# Shaping a minibinder against the Egalitarian exonuclease domain

The binder covers an exposed strand, its flanking loops and a neighbouring helical patch on the 3'-5' exonuclease domain of the *Caenorhabditis elegans* Egalitarian protein homolog. The strand offers backbone hydrogen bonds, with hydrophobic side chains alongside.

Target sequence: NMEKKVVGLDLKTVTVGVDGEIFLSLGVIATTSQIGIFDLASSDVIILESGFKGILESEKVVKVIHDARRVASLLAHKYAVHMRNVFDTQVAHSLLQHEKFNK

Starting binder, 93 residues: NSKNDIKADLEIKKLKDKDGKDVIEIKGYFEGPSEDDGKPKGFTFVNLDKDLSKKDLKKLEKLKKEIKKAKKDSKKALEKTLAVLSILFSSLQ

Predicted complex (target, then binder):
């Protein structure tokens, strides 16, 4: 099933405290048939222990991300997650527009 | 008194999209006791899935019951909640 090999991905960050430390806060993963929204701010459990890391690091799944460099750096340096098969394009916006959260 | 109580829940709802097709909404929540470093293990998620198989839906319903039975066993509750995510993420590969 070809549509399960490409995901739209949006990872949001927050800056916390006087030190200005940056954390992942929210993750959205979307395909034509699924949308998942994940709270990443409370802990790193979803990133590291849920299979999310596996998707991010998989060569079998294309991650379509707008402006991926900042997030890739954060993932590598803070979470030891090394994304593979990343396509950095504004085309990811069209995938998110198919989401069922039309309100 | 519930000093070591965990909070874990899984909601599974059948919805319709704008075209009248079935969509399964899965909402998960976990918050365990504080770790030795002062950070609790917690997370929430929402997933909407148009192509969730009957087999996977059965697995999710079973996991919902197992999460409820785990109550004060934070390790078991976490494991079952992560198994939900594993099912949801397996369909993305």
């Amino acid at each position: 099933n070809m549509e399960k090999k490409v995901v739209g991905l949006d990872l949001k960050t927050v800056t916390v405290g006087v030190d200005g430390e940056i954390f992942l806060s929210l993750g959205v993963i979307a395909t034509t048939s699924q949308i998942g929204i994940f709270d990443l701010a409370s802990s790193d459990v979803i990133i590291l222990e849920s299979g999310f890391k596996g998707i991010l690091e998989s060569e079998k799944v294309v991650k379509v991300i707008h402006d991926a460099r900042r997030v890739a750096s954060l993932l590598a340096h803070k979470y030891a997650v090394h994304m593979r098969n990343v396509f950095d394009t504004q085309v990811a916006h069209s995938l998110l527009q198919h989401e069922k959260f039309n309100k | 008194n519930s000093k070591n109580d965990i909070k874990a829940d899984l909601e599974i709802k059948k919805l319709k999209d704008k075209d009248g097709k079935d969509v399964i909404e899965i909402k998960g929540y976990f918050e365990g006791p504080s770790e030795d470093d002062g950070k609790p293990k917690g997370f929430t998620f929402v997933n909407l899935d148009k192509d969730l198989s009957k087999k996977d839906l059965k697995k999710l319903e079973k996991l919902k019951k197992e999460i409820k039975k785990a109550k004060k066993d934070s390790k078991k509750a976490l494991e079952k909640t992560l198994a939900v995510l594993s099912i949801l993420f397996s369909s993305l590969q």

The binder's third strand pairs with the target from Ser33 to Asp39, while its second helix rests against target Phe38, Ser50 and Ile55. Every structure and binding effect described here is computed, not measured. Residues belong to the binder unless identified as the target's.

## Candidate 1

Strand residues Phe45 and Leu48 touch target Phe38 and Ile35, respectively, and terminal Gln93 meets target Lys5 and Ile55. How would you describe the impact of Phe45Trp, Leu48Met and Gln93Trp on binding?

Negative, by prediction, so the start remains the running best. Both tryptophans reach more target residues, but the binder shifts and Phe43 leaves target Val45 and Ile46. The added bulk may disturb the fit.

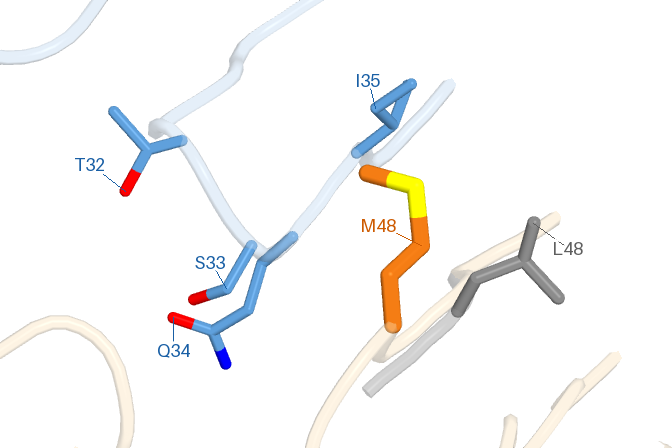
Leu48Met beside target Thr32, Ser33, Gln34 and Ile35, with the old side chain gray, the new one orange and target residues blue. Dashes in these pictures mark polar contacts in a single prediction; a bond that most other predictions lack is treated as absent in the text.

## Candidate 2

Leu48 pairs with target Ile35; on the helix, Ser91 hydrogen-bonds to target Gln34 and Leu92 touches target Ile29 and Gln34. Would Leu48Lys, Ser91Thr and Leu92Ile mature affinity?

No, predicted affinity stays flat, and none is kept. Lys48 and Thr91 preserve the old contacts, while Ile92 trades target Ile29 for Thr31 and Ile55, apparently an even exchange.

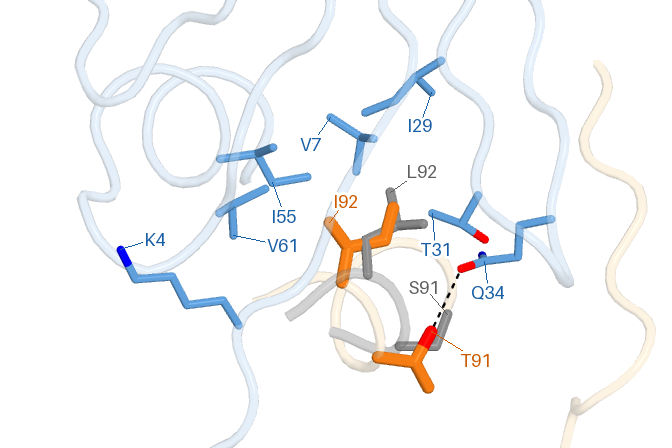
Leu92Ile and Ser91Thr near target Ile29, Thr31, Gln34 and Ile55.

## Candidate 3

Thr44 and Val46 pair with the backbone of target Asp39 and Ile37, and helix residue Ser86 grazes target Ser50. With Thr44Lys, Val46Ile and Ser86Arg, is binding tightened or loosened?

Tightened, in the model, making this the running best. The strand pairing slides by two residues: Lys44 now partners target Ile37, and Ile46 target Ile35. Arg86 hydrogen-bonds to the backbone of target Glu49 and Ser50. Either the new register or arginine's long reach could explain the gain.

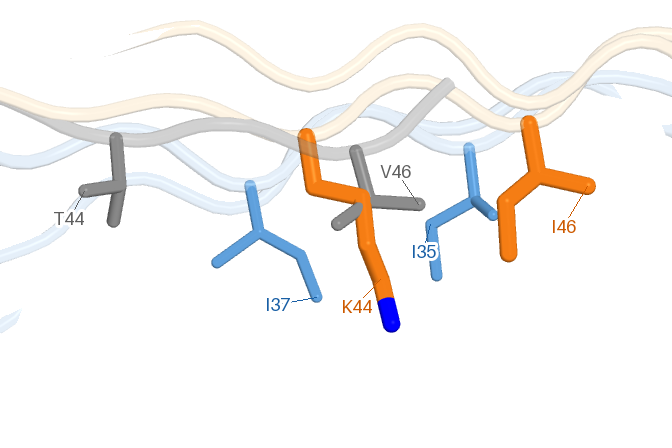
Thr44Lys and Val46Ile beside target Ile35 and Ile37, with the old binder overlaid on the new pose.

## Candidate 4

Lys44 pairs with target Ile37, helix residue Leu82 lies against target Val45, Glu49 and Ser50, and Gln93 touches target Ile55. What do Lys44Thr, Leu82Phe and Gln93Glu mean for target engagement?

Much weaker engagement is predicted, so candidate 3 stands. Phe82 misses target Val45, and Arg86 loses its hydrogen bonds to the target. The rigid ring may unseat the helix, though the accompanying charge changes could also matter.

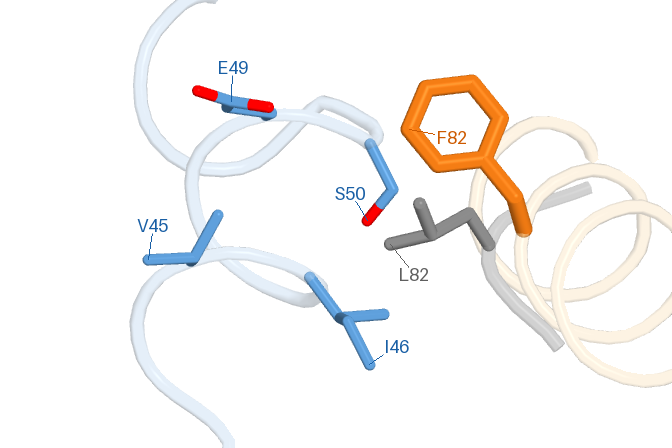
Leu82Phe beside target Val45, Ile46, Glu49 and Ser50.

## Candidate 5

Asn1 has no lasting target contact, Gly42 pairs with target Asp39, and Gln93 touches target Ile55. Which word fits binding after Asn1Gln, Gly42Lys and Gln93Leu: stronger or weaker?

Neither; it is computed as about equal, and nothing carries forward. The binder shifts, with Lys42 bonding to target Ser43 and Leu93 to target Lys5. New packing on target Ile46 may offset lost strand pairing.

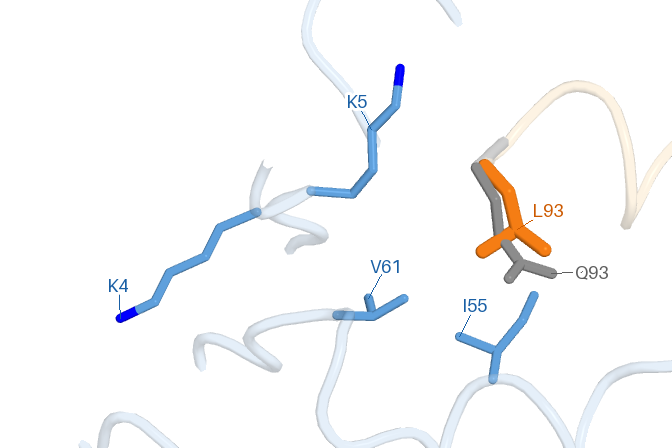
Gln93Leu near target Lys4, Lys5, Ile55 and Val61.

## Candidate 6

Strand residue Lys41 brushes target Asp39 and Ser42, Leu82 contacts target Val45, Glu49 and Ser50, and Gln93 meets target Ile55. How do Lys41Gln, Leu82His and Gln93Ile affect the thermodynamic favourability of binding?

It is predicted to be essentially unaffected, leaving candidate 3 in place. Gln41 and His82 hydrogen-bond to target Ser43 and Ser50, and Ile93 reaches target Val61, perhaps compensating for the bonds Arg86 loses.

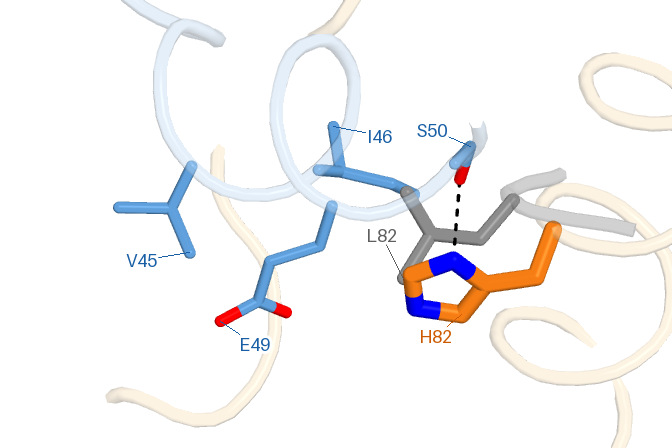
Leu82His beside target Val45, Ile46, Glu49 and Ser50.

## Candidate 7

Strand residue Phe43 rests on target Phe38, Leu82 covers target Val45, Glu49 and Ser50, and Ser91 bonds to target Gln34. What impact do Phe43Met, Leu82His and Ser91His have on binding?

A strongly negative one is predicted, and the set is dropped. The binder cannot be placed reliably, so contacts offer no explanation.

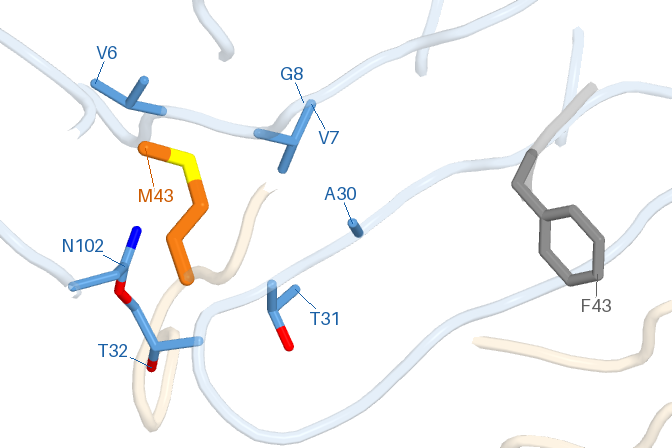
Phe43Met with target Val6, Val7, Ala30 and Thr31, the old binder superimposed on the new pose.

## Candidate 8

Loop residue Lys39 has no stable target partner, Gly42 pairs with target Asp39, and strand residue Asn47 hydrogen-bonds to target Gln34. Would Lys39Asn, Gly42Leu and Asn47Gln count as affinity-maturing?

No, modelled affinity stays level, and candidate 3 remains. Leu42 and Gln47 keep the same partners, probably because one bonds through its backbone and the other retains an amide.

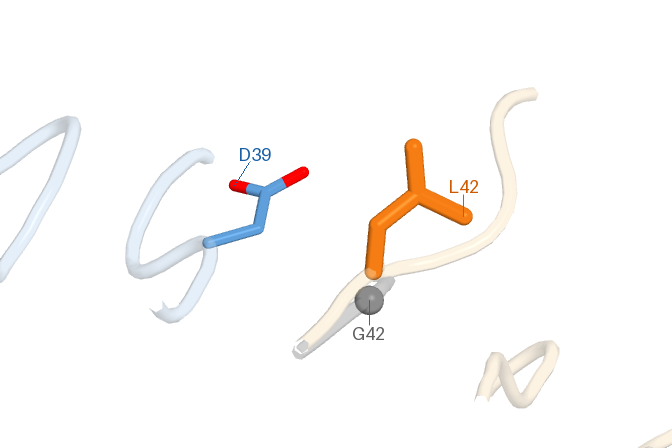
Gly42Leu beside target Asp39.

## Candidate 9

Strand residue Pro40 skims target Asp39, Gly42 pairs with that same residue, and Ser91 bonds to target Gln34. Do Pro40Ile, Gly42Lys and Ser91Thr tighten or loosen binding?

They tighten it slightly, by prediction, giving a new running best. The binder shifts so that Lys44 pairs with target Asp39, Lys42 bonds to target Ser42 and Phe45 meets target Phe38. Ile40 finds no lasting contact and Thr91 keeps the existing bond, so the small gain may come from repositioning the strand.

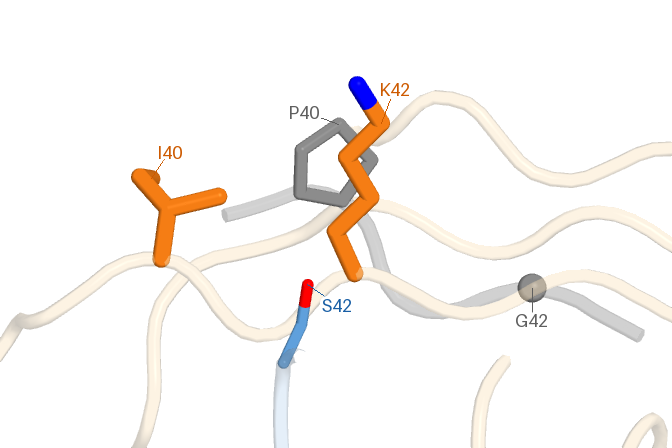
Gly42Lys and Pro40Ile near target Ser42, with the old binder overlaid on the new pose.

## Candidate 10

Asn47 bonds to target Gln34; in the following loop, Asp49 touches target Gln34 and Lys50 pairs with target Ser33. What consequence do Asn47Trp, Asp49Val and Lys50Glu have for engagement?

Stronger engagement is expected, and this becomes the running best. Trp47 keeps the hydrogen bond while spreading over target Gly36 and Phe38; Val49 and Glu50 retain their predecessors' contacts. Extra buried surface plausibly helps, although tryptophan's contribution is not isolated.

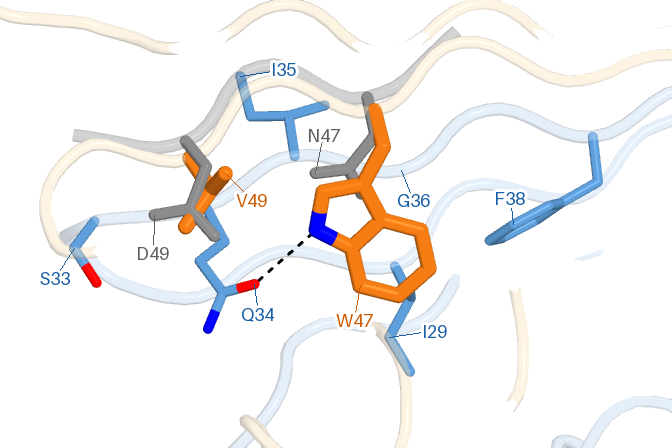
Asn47Trp and Asp49Val near target Ser33, Gln34, Gly36 and Phe38.

## Candidate 11

Loop residue Asp51 grazes target Ser33 and Gln34, while Leu82 sits against target Val45, Glu49 and Ser50. Is binding stronger or weaker with Asp51Asn and Leu82Met?

Neither; predicted binding is about equal, so candidate 10 stays. Flexible, nonpolar Met82 reproduces leucine's contacts, and Asn51 gives up a contact that was probably marginal anyway.

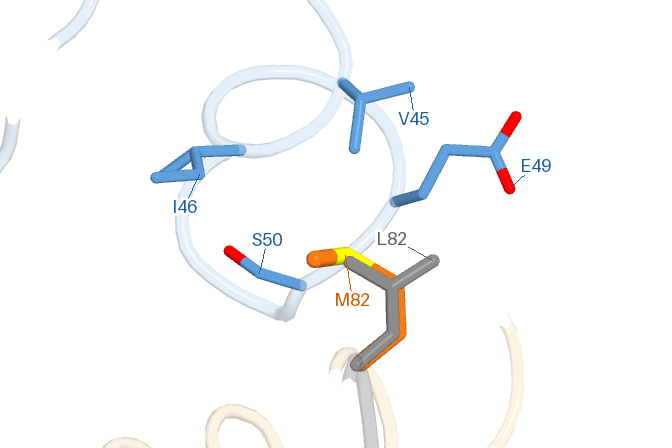
Leu82Met beside target Val45, Ile46, Glu49 and Ser50.

## Candidate 12

Phe43 now lies on target Val45 and Ile46, the binder's Ile46 pairs with target Ile37, and Thr91 bonds to target Gln34. How does the favourability of binding respond to Phe43Ile, Ile46Thr and Thr91His?

It hardly moves in the model, and none is retained. Ile43 preserves the hydrophobic packing and Thr46 the backbone pairing. His91 loses the hydrogen bond, suggesting that bond is dispensable here.

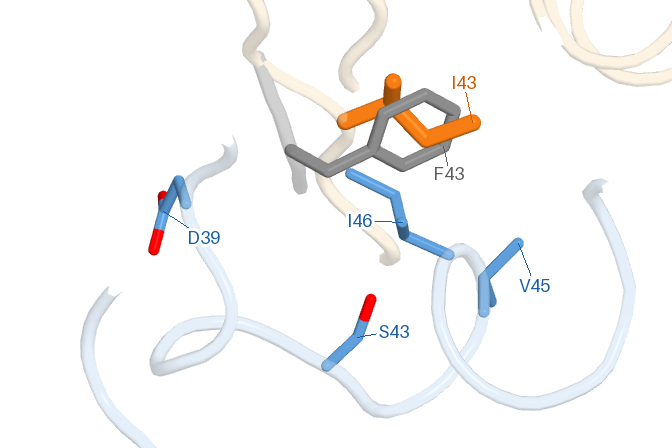
Phe43Ile near target Asp39, Ser43, Val45 and Ile46.

## Candidate 13

Trp47 contacts target Gln34, Gly36 and Phe38, Glu50 pairs with target Ser33, and Asp51 brushes target Ser33 and Gln34. How would you describe the effect of Trp47His, Glu50Leu and Asp51Ala on binding?

Sharply negative, by prediction; candidate 10 holds. No dependable arrangement of the complex emerges, leaving it unclear whether the smaller ring or the loop's lost charges are responsible.

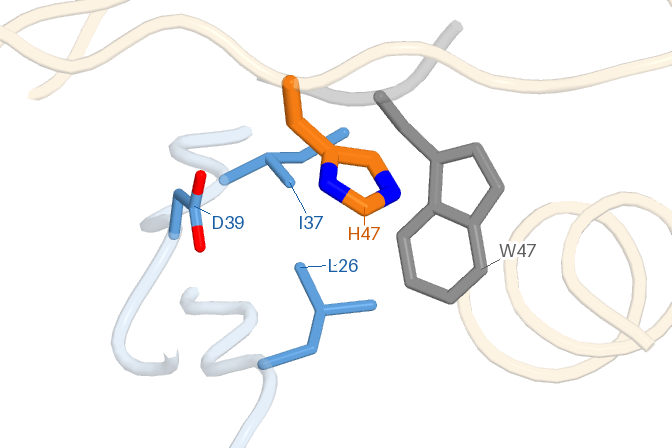
Trp47His with target Leu26, Ile37 and Asp39, the old binder superimposed on the new pose.

## Candidate 14

Lys41 touches target Val45, as does Leu82, which also meets target Glu49 and Ser50. Would Lys41Ser and Leu82Ile mature affinity?

No, computed affinity stays flat, and the running best is unchanged. Ser41 makes only glancing contact, but Ile82 still covers target Val45 and Glu49, which appears to suffice.

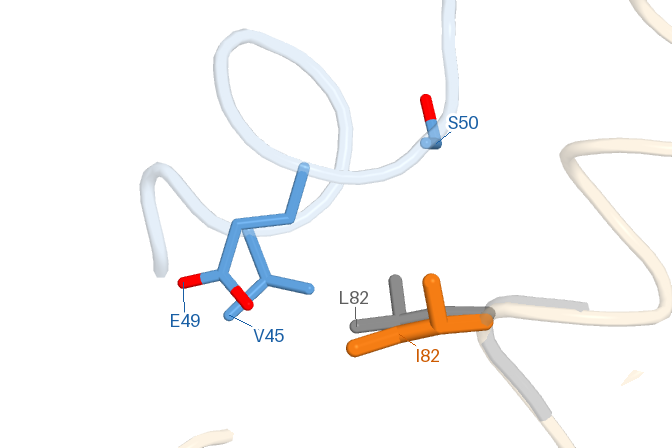
Leu82Ile beside target Val45, Glu49 and Ser50.

## Candidate 15

Lys42 contacts target Ser42 and Ser43, Trp47 spans target Gln34, Gly36 and Phe38, and Val49 touches target Gln34. With Lys42Pro, Trp47Ala and Val49Asp, is binding tightened or loosened?

Seemingly neither, as modelled, so these are set aside. The binder shifts: Pro42 pairs with target Asp39, Ala47 touches target Gln34, and Asp49 disengages. The large ring at position 47 may be unnecessary when the strand can resettle.

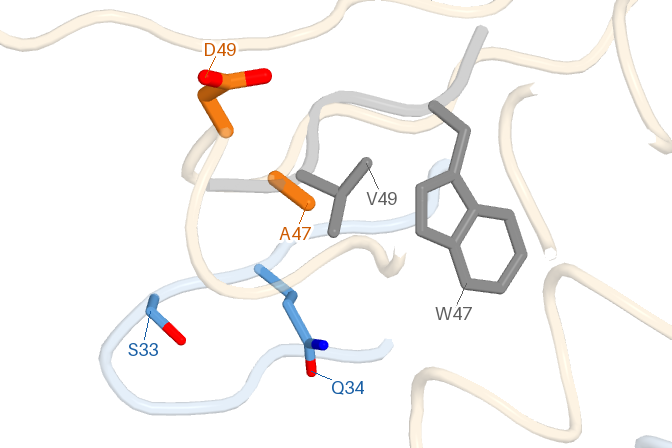
Trp47Ala and Val49Asp near target Ser33 and Gln34, with the old binder overlaid on the new pose.

## Candidate 16

Trp47 and Val49 both touch target Gln34, with the tryptophan also covering target Gly36 and Phe38. What happens to engagement with Trp47Glu and Val49Ile?

It is predicted to be far weaker, and candidate 10 remains. There is no trustworthy pose to inspect. Since valine to isoleucine is conservative, a negative charge near hydrophobic target surface seems the likelier cause.

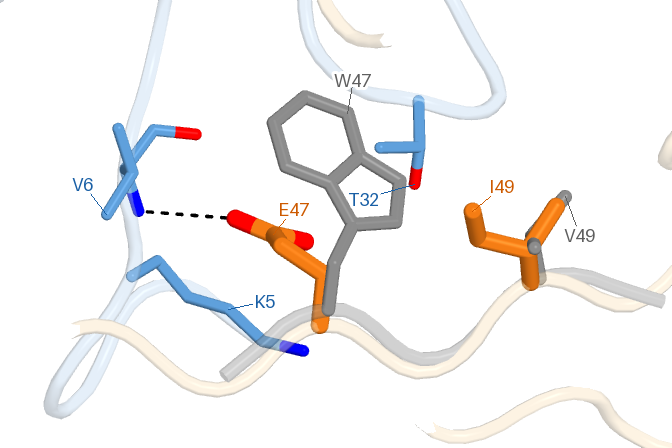
Trp47Glu and Val49Ile with target Lys5, Val6 and Thr32, the old binder superimposed on the new pose.

## Candidate 17

Asp51 skims target Ser33 and Gln34, Leu82 covers target Val45, Glu49 and Ser50, and Leu92 rests on target Ile29. How do Asp51Gln, Leu82Arg and Leu92Glu affect the favourability of binding?

It goes down in the prediction, and none is kept. Arg82 forms a salt bridge with target Glu49, while Glu92 makes backbone hydrogen bonds with target Thr31 and Gln34 but leaves target Ile29. These polar gains may not repay the cost of stripping water from charged groups.

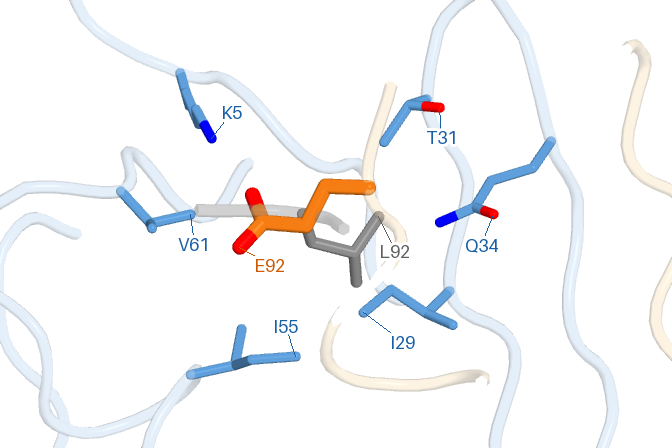
Leu92Glu near target Ile29, Thr31, Gln34 and Ile55.

## Candidate 18

Lys41 lies against target Val45, and Trp47 contacts target Gln34, Gly36 and Phe38. Which describes binding with Lys41Ile and Trp47Ser: stronger or weaker?

Stronger, by prediction, and both are carried forward. The strand returns to candidate 3's register, Ile41 covers target Val45 and Ile46, and Ser47 keeps the hydrogen bond to target Gln34. Lys39 gains a salt bridge with target Glu49. Better hydrophobic packing and a compact polar residue may together favour this pose.

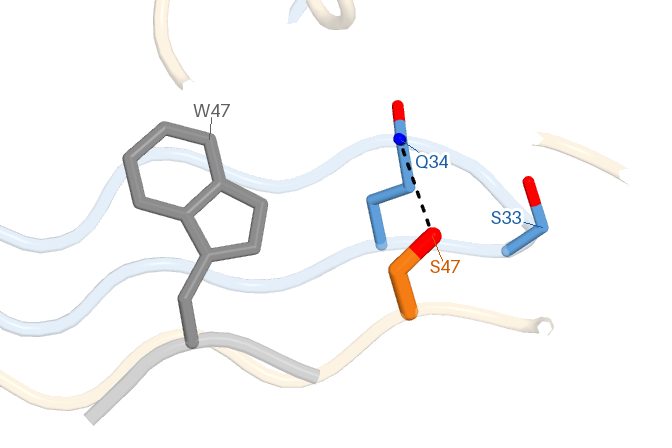
Trp47Ser beside target Ser33 and Gln34, with the old binder overlaid on the new pose.

## What this target wants

Candidate 18 is the overall best, with predicted binding far better than the start's. It carries Pro40Ile, Lys41Ile, Gly42Lys, Thr44Lys, Val46Ile, Asn47Ser, Asp49Val, Lys50Glu, Ser86Arg and Ser91Thr.

Final sequence: NSKNDIKADLEIKKLKDKDGKDVIEIKGYFEGPSEDDGKIIKFKFISLVEDLSKKDLKKLEKLKKEIKKAKKDSKKALEKTLAVLRILFSTLQ

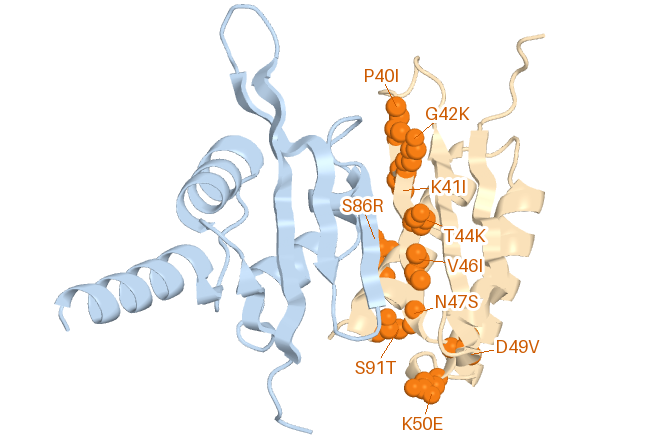
The whole final complex, with the target pale blue, the binder pale orange and side chains that differ from the start as orange spheres.

The predictions favour a paired strand backed by a hydrophobic helix face. Binder positions 42, 44, 46 and 48 pair with target Asp39, Ile37, Ile35 and Ser33. These bonds use the backbone, so varied side chains fit and the register can slide. Nonpolar side chains at 41 and 43 cover target Val45, Ile46 and Phe38, while neutral hydrogen-bonding groups at 47 and 91 suit target Gln34.

On the helix, Leu85 and Phe89, neither of them varied, sit on target Phe38 and Ser50. Position 82 accepts leucine, methionine or isoleucine, and position 92 leucine or isoleucine. Long basic side chains at 39 and 86 reach the side chain and backbone, respectively, of target Glu49.

Because replacements come in groups, the cautions are tentative. The predictions lean against glutamate at 47, 92 or 93, phenylalanine or arginine at 82, and tryptophan at 45 or 93. Histidine at 47 with a less polar adjoining loop also fares badly, as does methionine at 43 combined with histidines at 82 and 91.